# An antibody Fv against a Rhodobacter XRE-family regulator

The starting design is an antibody Fv that sits across helices and adjoining loops of an XRE-family transcriptional regulator from Rhodobacter. All structures and binding effects here are computed, so they are plausible estimates and not measurements.

Target sequence: MTAIPKPRIEIPREEIRSQSQSFWTQLAWISAGASPLMAWRRAARMSVADLARESGVSPEIITAIEARRHSPSRLELVALAASLGLSVGDLQD

Starting design: VH: QITLKESGPTLVKPTQTLTLTCTFSGFSLATEPSLVSWIRQPPGKALEWLASIFFNDRKRYNPSLKSRLTVTKDTSKNQVVLTMTNMDPVDTATYYCARLSNVGFDYWGQGTLVTVSS VL: DIQMTQSPSSLSTSVGDRVTITCRASQDIRKNLAWYQQKPGKAPKLLIYDATSLKSGVASRFSGSGSGTDFTFTISSLQPEDVATYFCQQLYDLPWTFGQGTKLEIK

A model of the two together, with the target as the first chain:
């Protein structure tokens, strides 16, 4: 359950950003139109299933948010941000 | 249908540890995304967020108070428990538990006044 | 921490008057702001969420506007039951922080 590097609550948000070996890849992804949620999830090296487990937001909803088919609710934003160690604003377009 | 109620001591002496229980109904902290928070209000002052606990047992604490706070849940009893150590008279406040909905904090308990004095 | 500053701190006005209360965030919070009403001895009641959206069951005389750092809460025609303290809250980043409140009274 804890074998991968996780953006768990005990890791400060600045360290998550600085620990990403794919930081420049995520910047390129965002420049190409990737959603903030997808970019940050991948920077944390989490699958959709991993993030669903950590946040309690269903994989279907996460996928829909990343594809911009669903505008996340307040509860969804708070849960996802907490799981990634981010602010709500980091996940908003 | 969603309700929350705070319970615990109303008078605490300085340096003692406060333990408050939030008993809720109409939702589960075990089966779906949900979040309960503790928020306090000193008399005549602004509300202050203290701590939150998620259904998956993840916790967040106000950094200014994090060394003094512990939040836990008992999903079988529909309870969330706040422990706050080393109480001081400045901690006198009404303590609320509240559930975050899809729009915000629109589910609150009635609050319990905790007075810290000798 | 994001500071929330309200103005005015208190306001006394007449039934039927338009009431305007402002809230300023110390940084851009987009529309991650809520407005609450609190009567003495009671828990806060959510009125406005996402800066501009009226919560279901809340009277249409209440409204919110703004984005970024400057936000406005309006009561279009003050009613006697609107005597309360009103305050904003940002939901942009932890710790969530609240405005100090505006006490509203009727002359």
């Amino acid at each position: 359950m804890t074998a991968i590097p996780k953006p768990r609550i005990e890791i400060p948000r600045e360290e998550i950003r600085s620990q990403s070996q794919s930081f420049w890849t995520q910047l390129a992804w965002i420049s190409a139109g990737a959603s903030p949620l997808m970019a940050w999830r991948r920077a944390a090296r989490m699958s959709v299933a991993d993030l669903a487990r950590e946040s309690g937001v269903s994989p279907e909803i996460i996928t829909a948010i990343e594809a911009r088919r669903h505008s996340p609710s307040r509860l969804e934003l708070v849960a996802l941000a907490a799981s990634l160690g981010l602010s709500v604003g980091d996940l908003q377009d | 249908q969603i309700t929350l109620k705070e319970s615990g001591p109303t008078l605490v002496k300085p340096t003692q540890t406060l333990t408050l229980t939030c008993t809720f109904s109409g939702f589960s902290l075990a089966t779906e995304p949900s979040l309960v928070s503790w928020i306090r209000q000193p008399p005549g002052k602004a509300l202050e967020w203290l701590a939150s606990i998620f259904f998956n047992d993840r916790k967040r604490y106000n950094p200014s108070l994090k060394s003094r706070l512990t939040v836990t849940k008992d999903t079988s009893k529909n309870q969330v428990v706040l422990t706050m150590t080393n109480m001081d008279p400045v901690d006198t406040a009404t303590y609320y538990c509240a559930r975050l909905s899809n729009v915000g904090f629109d589910y609150w308990g009635q609050g319990t006044l905790v007075t810290v004095s000798s | 921490d994001i500071q929330m500053t309200q103005s005015p701190s208190s306001l006394s006005t007449s039934v039927g008057d338009r009431v305007t209360i402002t809230c300023r965030a110390s940084q851009d919070i987009r529309k991650n702001l809520a407005w609450y009403q609190q009567k003495p001895g009671k828990a806060p009641k959510l009125l406005i969420y996402d800066a501009t959206s009226l919560k279901s069951g809340v009277a249409s005389r209440f409204s919110g506007s703004g984005s970024g750092t400057d936000f406005t809460f309006t009561i279009s025609s003050l009613q006697p039951e609107d005597v309360a303290t009103y305050f904003c809250q940002q939901l942009y980043d932890l710790p969530w922080t609240f405005g100090q409140g505006t006490k509203l009274e009727i002359k």

Binder residues are labelled heavy or light and numbered sequentially along each chain. Heavy Phe54, heavy Leu100 and light Trp96 gather around target Val78, while heavy Phe55 lies against target Ser55 and Gly56. Light Asn32, light Asp50 and light Leu91 converge on target Arg74, and the light chain also meets the target's C-terminal stretch, from Ser87 onward.

## The Gly56 loop and the surroundings of Arg74

With heavy Phe55Trp, predicted binding increases. The phenylalanine in CDR-H2 simply rests on target Ser55 and Gly56. Tryptophan gives up Ser55 but stays on Gly56, hydrogen-bonds to its backbone and reaches target Leu75 and Ala79. The indole probably helps by offering both a broader surface and an NH donor. Elsewhere, light Tyr92 picks up contact with target Ser87. The mutation is carried forward.

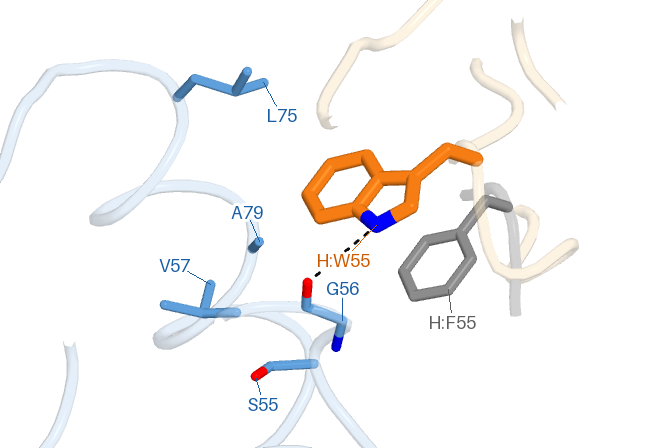
Heavy Phe55Trp, with the old side chain in gray, the new one in orange, and target residues including Gly56, Leu75 and Ala79 in blue. Here and below, any dashes link polar atoms that lie close in one sampled model; only those that persist from model to model count as bonds in the text.

Light Leu91Gly severely undermines the modelled interaction. The backbone hydrogen bond from this CDR-L3 position to target Arg74 survives, but the leucine's packing against the arginine is gone. Glycine presumably leaves a gap and may also loosen the loop. Leucine stays.

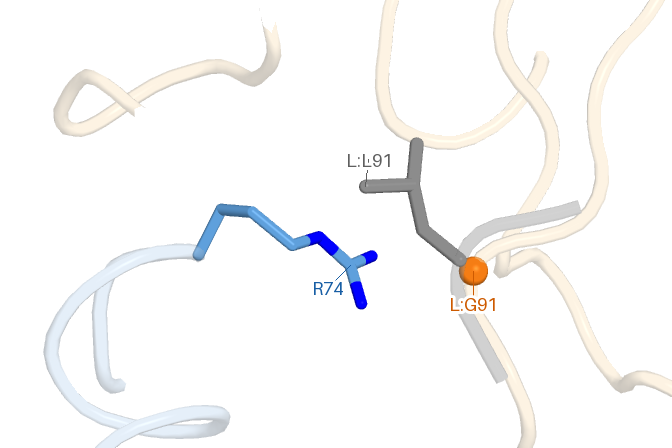
Light Leu91Gly beside target Arg74.

The prediction places light Asn32Glu far below the best design so far. Asparagine, in CDR-L1, hydrogen-bonds to target Arg74 and Gln92. Glutamate looks attractive, keeping the Gln92 bond, forming a salt bridge with Arg74 and touching target Val88. However, light Leu91 loses its backbone bond to Arg74, and heavy-chain contacts reshuffle around target Ser73 to Leu75. Burying another carboxylate near light Asp50 may cost more than the salt bridge returns.

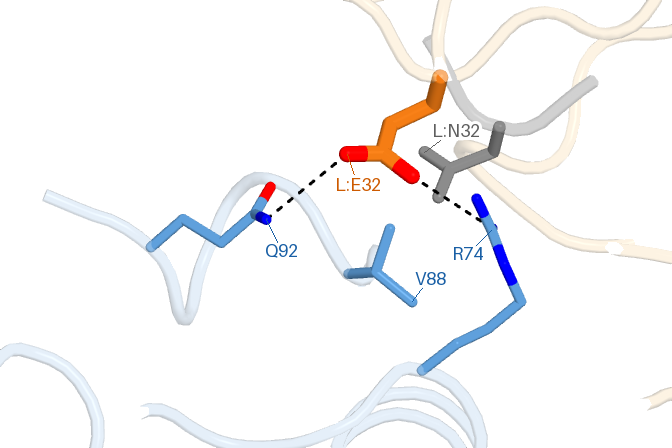
Light Asn32Glu with target Arg74, Val88 and Gln92.

For heavy Asn102Trp, expected affinity declines steeply. This CDR-H3 asparagine lies against target Ser73 and hydrogen-bonds to it, while its main chain pairs with that of target Arg74. The tryptophan design cannot be placed reliably, so it is only an inference that the ring is too bulky for this close polar contact.

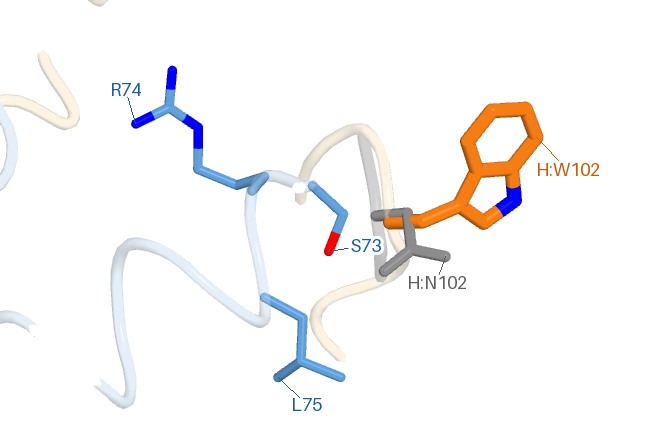
Heavy Asn102Trp with target Ser73, Arg74 and Leu75.

When light Asn32Ile is modelled, the complex is strongly destabilized. There is no trustworthy pose to inspect, but an isoleucine side chain cannot reproduce the asparagine's hydrogen bonds to target Arg74 and Gln92. Those polar groups would probably be left facing hydrocarbon.

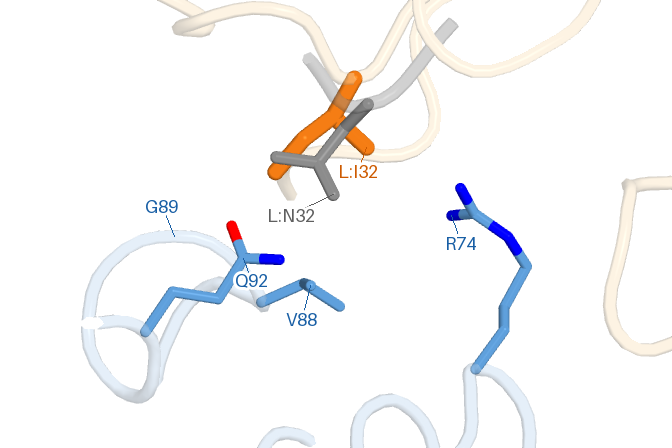
Light Asn32Ile with target Arg74, Val88, Gly89 and Gln92.

Light Asp50Tyr brings a large decrease in predicted binding. The CDR-L2 aspartate forms a salt bridge with target Arg74, and tyrosine replaces that charge with a big neutral ring. The new geometry is uncertain, though losing the arginine's counter-charge is a likely cause. The best design so far still carries heavy Phe55Trp alone.

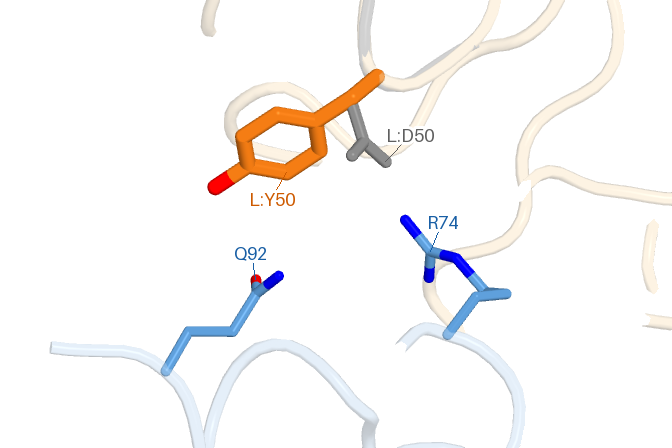
Light Asp50Tyr, laid onto the earlier design's pose, with target Arg74 and Gln92.

## The target backbone at Val88 and Gly89

With light Tyr92Asp, the computed interaction is reinforced. The CDR-L3 tyrosine leans on target Ser87 and Gly89 and makes a main-chain hydrogen bond with target Val88. Aspartate keeps that bond and trades the packing for a hydrogen bond to the Gly89 backbone, suggesting that a small acceptor suits this stretch better than a ring.

Nearby, light Arg30 settles against target Gly89 and releases the backbone of target Gln92. Heavy Trp55 and heavy Asn102 lose their packing on target Leu75 and Ser73, respectively. The mutation is kept alongside heavy Phe55Trp.

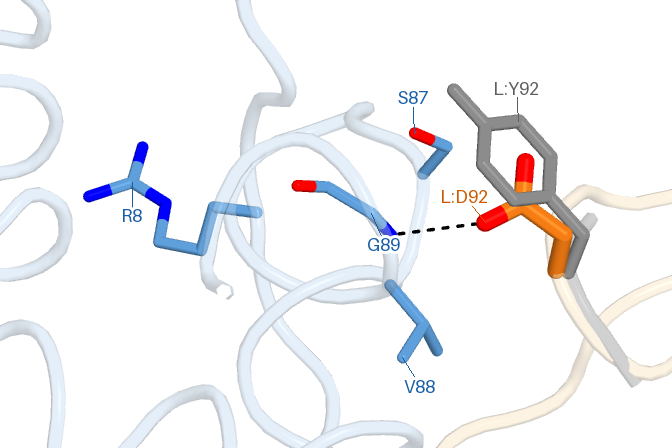
Light Tyr92Asp with target Arg8, Ser87, Val88 and Gly89.

## Around target Gly56, Ser73 and Arg74

Heavy Trp55His ranks below the best design so far in predicted binding. Histidine preserves both the packing on target Gly56 and the hydrogen bond to its backbone, but no longer reaches target Ala79. CDR-H3 gains contacts with target Ser73 and Arg74 without making up the difference. The hydrogen bond alone therefore seems insufficient, and the indole's reach probably matters.

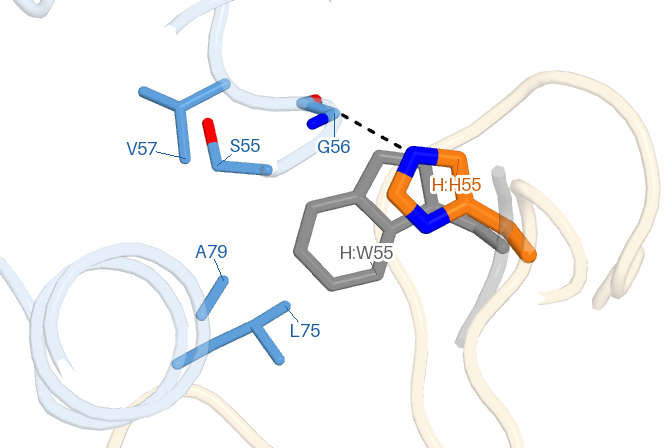
Heavy Trp55His with target Ser55 to Val57, Leu75 and Ala79.

Expected affinity falls sharply with light Leu91Phe. Leucine's backbone hydrogen bond to target Arg74 disappears, and the phenylalanine only grazes that arginine and target Val88. Taken with the glycine result, this suggests a space that needs filling but cannot accommodate an aromatic ring.

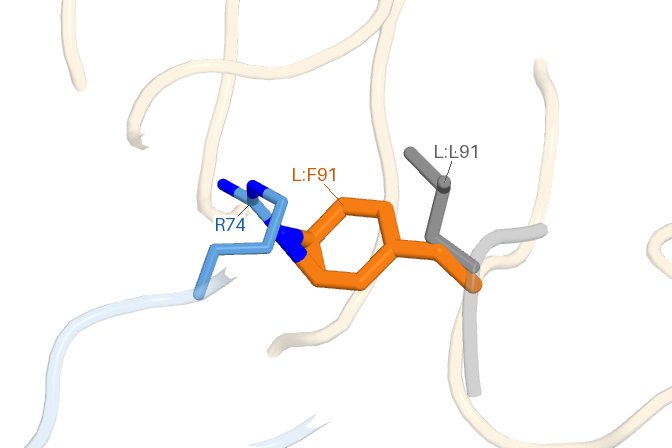
Light Leu91Phe beside target Arg74.

Modelling heavy Asn102His gives a less stable complex. In the best design so far, the asparagine hydrogen-bonds to target Ser73 and the backbone of target Leu75, and also rests against that leucine. Histidine has only a main-chain bond with target Arg74, although light Asn32 gains packing on target Arg74 and Val88. The penalty is milder than with tryptophan, consistent with a compact amide fitting the start of this helix better than either ring.

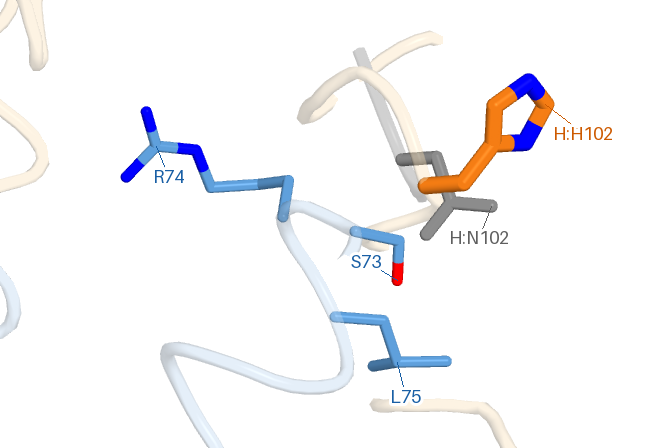
Heavy Asn102His with target Ser73, Arg74 and Leu75.

Predicted binding decreases greatly with light Asn32Lys. In place of the amide that bonds to target Arg74 and Gln92, lysine would bring a long, positive side chain close to the arginine. Repulsion and crowding are plausible, but no dependable structure emerges to show them. Asparagine stays.

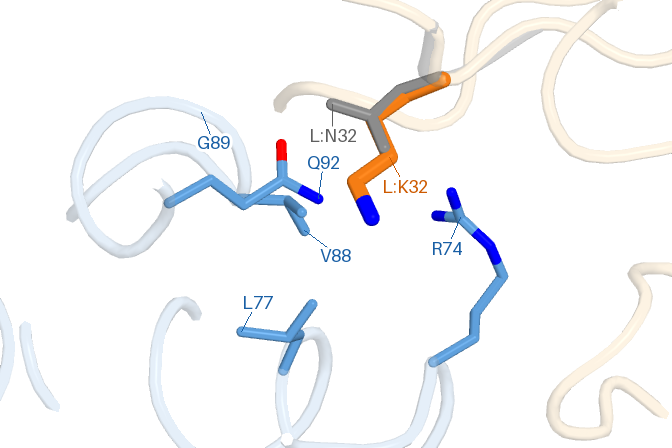
Light Asn32Lys, laid onto the earlier design's pose, with target Arg74, Leu77, Val88, Gly89 and Gln92.

## The helix face at target Leu75 and Val78

Heavy Leu35Ile strengthens the modelled interaction. The CDR-H1 leucine hardly reaches target Leu75 and Val78, whereas isoleucine packs against both, and heavy Leu100 gives up its contact with Leu75. Since the side chains are isomers, the gain probably comes from shape, with branching nearer the backbone presenting hydrocarbon where the helix can meet it. This mutation is carried forward too.

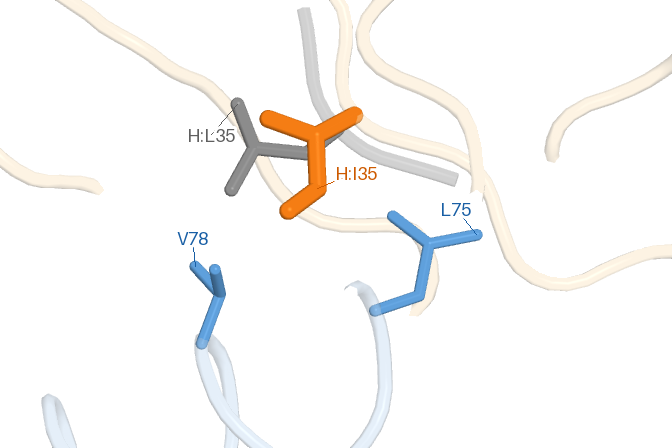
Heavy Leu35Ile with target Leu75 and Val78.

## The charges at target Glu54, Arg13 and Arg74

The calculation puts heavy Arg58Tyr below the best design so far. In that design, the CDR-H2 arginine forms a salt bridge with target Glu54. Tyrosine hydrogen-bonds to the same glutamate and lies against it, but a neutral partner apparently does not replace the charge pairing. Arginine stays.

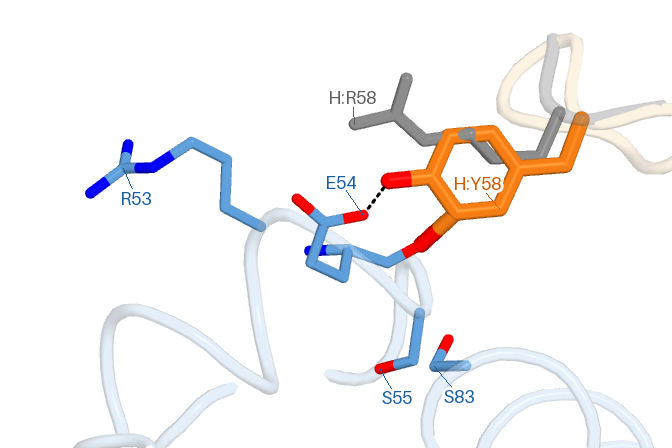
Heavy Arg58Tyr with target Arg53, Glu54, Ser55 and Ser83.

For light Asp93Asn, expected affinity is essentially unchanged. Asparagine keeps the CDR-L3 contact with target Ser87 and loses the salt bridge to target Arg13, while heavy Arg58 gains a bond to the backbone of target Glu54. Either that salt bridge contributes little or the changes offset each other. Aspartate is retained.

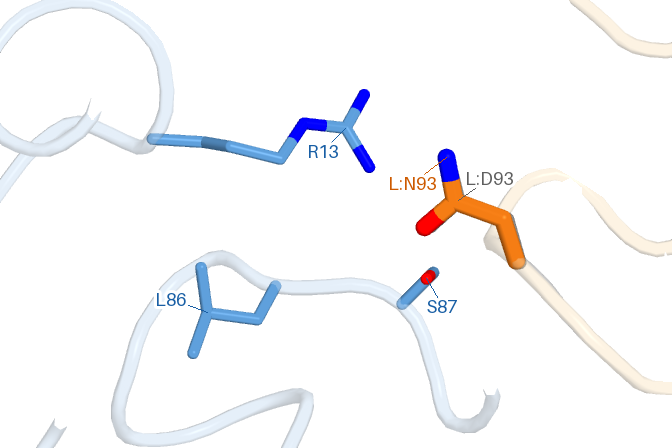
Light Asp93Asn with target Arg13, Leu86 and Ser87.

When light Leu91Ile is modelled, the complex is about as stable as before. Like leucine, isoleucine lies against target Arg74 and hydrogen-bonds to it through the backbone. This fits a preference for a medium aliphatic side chain, and with nothing gained, leucine is kept.

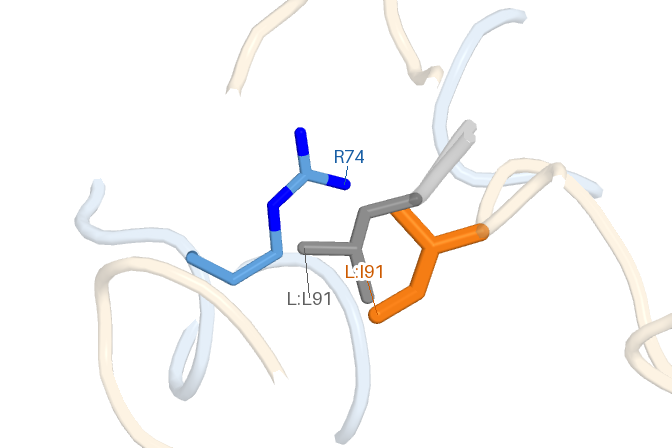
Light Leu91Ile beside target Arg74.

## The interface as a whole

The best design overall combines heavy Leu35Ile/Phe55Trp with light Tyr92Asp. Its predicted binding is far better than that of the starting design, and its interface is modelled with confidence.

Final design: VH: QITLKESGPTLVKPTQTLTLTCTFSGFSLATEPSIVSWIRQPPGKALEWLASIFWNDRKRYNPSLKSRLTVTKDTSKNQVVLTMTNMDPVDTATYYCARLSNVGFDYWGQGTLVTVSS VL: DIQMTQSPSSLSTSVGDRVTITCRASQDIRKNLAWYQQKPGKAPKLLIYDATSLKSGVASRFSGSGSGTDFTFTISSLQPEDVATYFCQQLDDLPWTFGQGTKLEIK

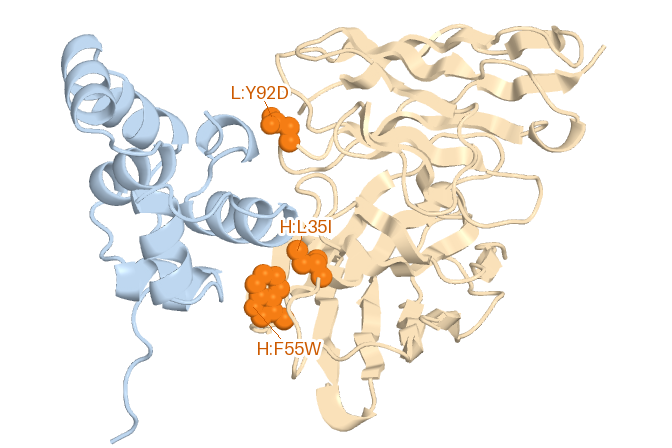
The final complex, with the target in pale blue, the binder in pale orange and the side chains that differ from the start as orange spheres.

The predictions favor a closely fitted surround for target Arg74: an acid at light 50, a small neutral amide at light 32, and leucine or isoleucine at light 91. Along the target's Leu75, Val78 and Ala79 face, they favor hydrophobic packing, with isoleucine at heavy 35 and a tryptophan at heavy 55 that also bonds to the target's Gly56 backbone. Short polar side chains suit other backbone sites, namely asparagine at heavy 102 and aspartate at light 92. Arginine is preferred at heavy 58, opposite target Glu54, whereas the charge at light 93 appears dispensable.

The predictions argue against rings at heavy 102, light 50 or light 91, against trimming light 91 to glycine or heavy 55 to a smaller ring, and against charged or hydrophobic replacements at light 32, even one that adds a salt bridge.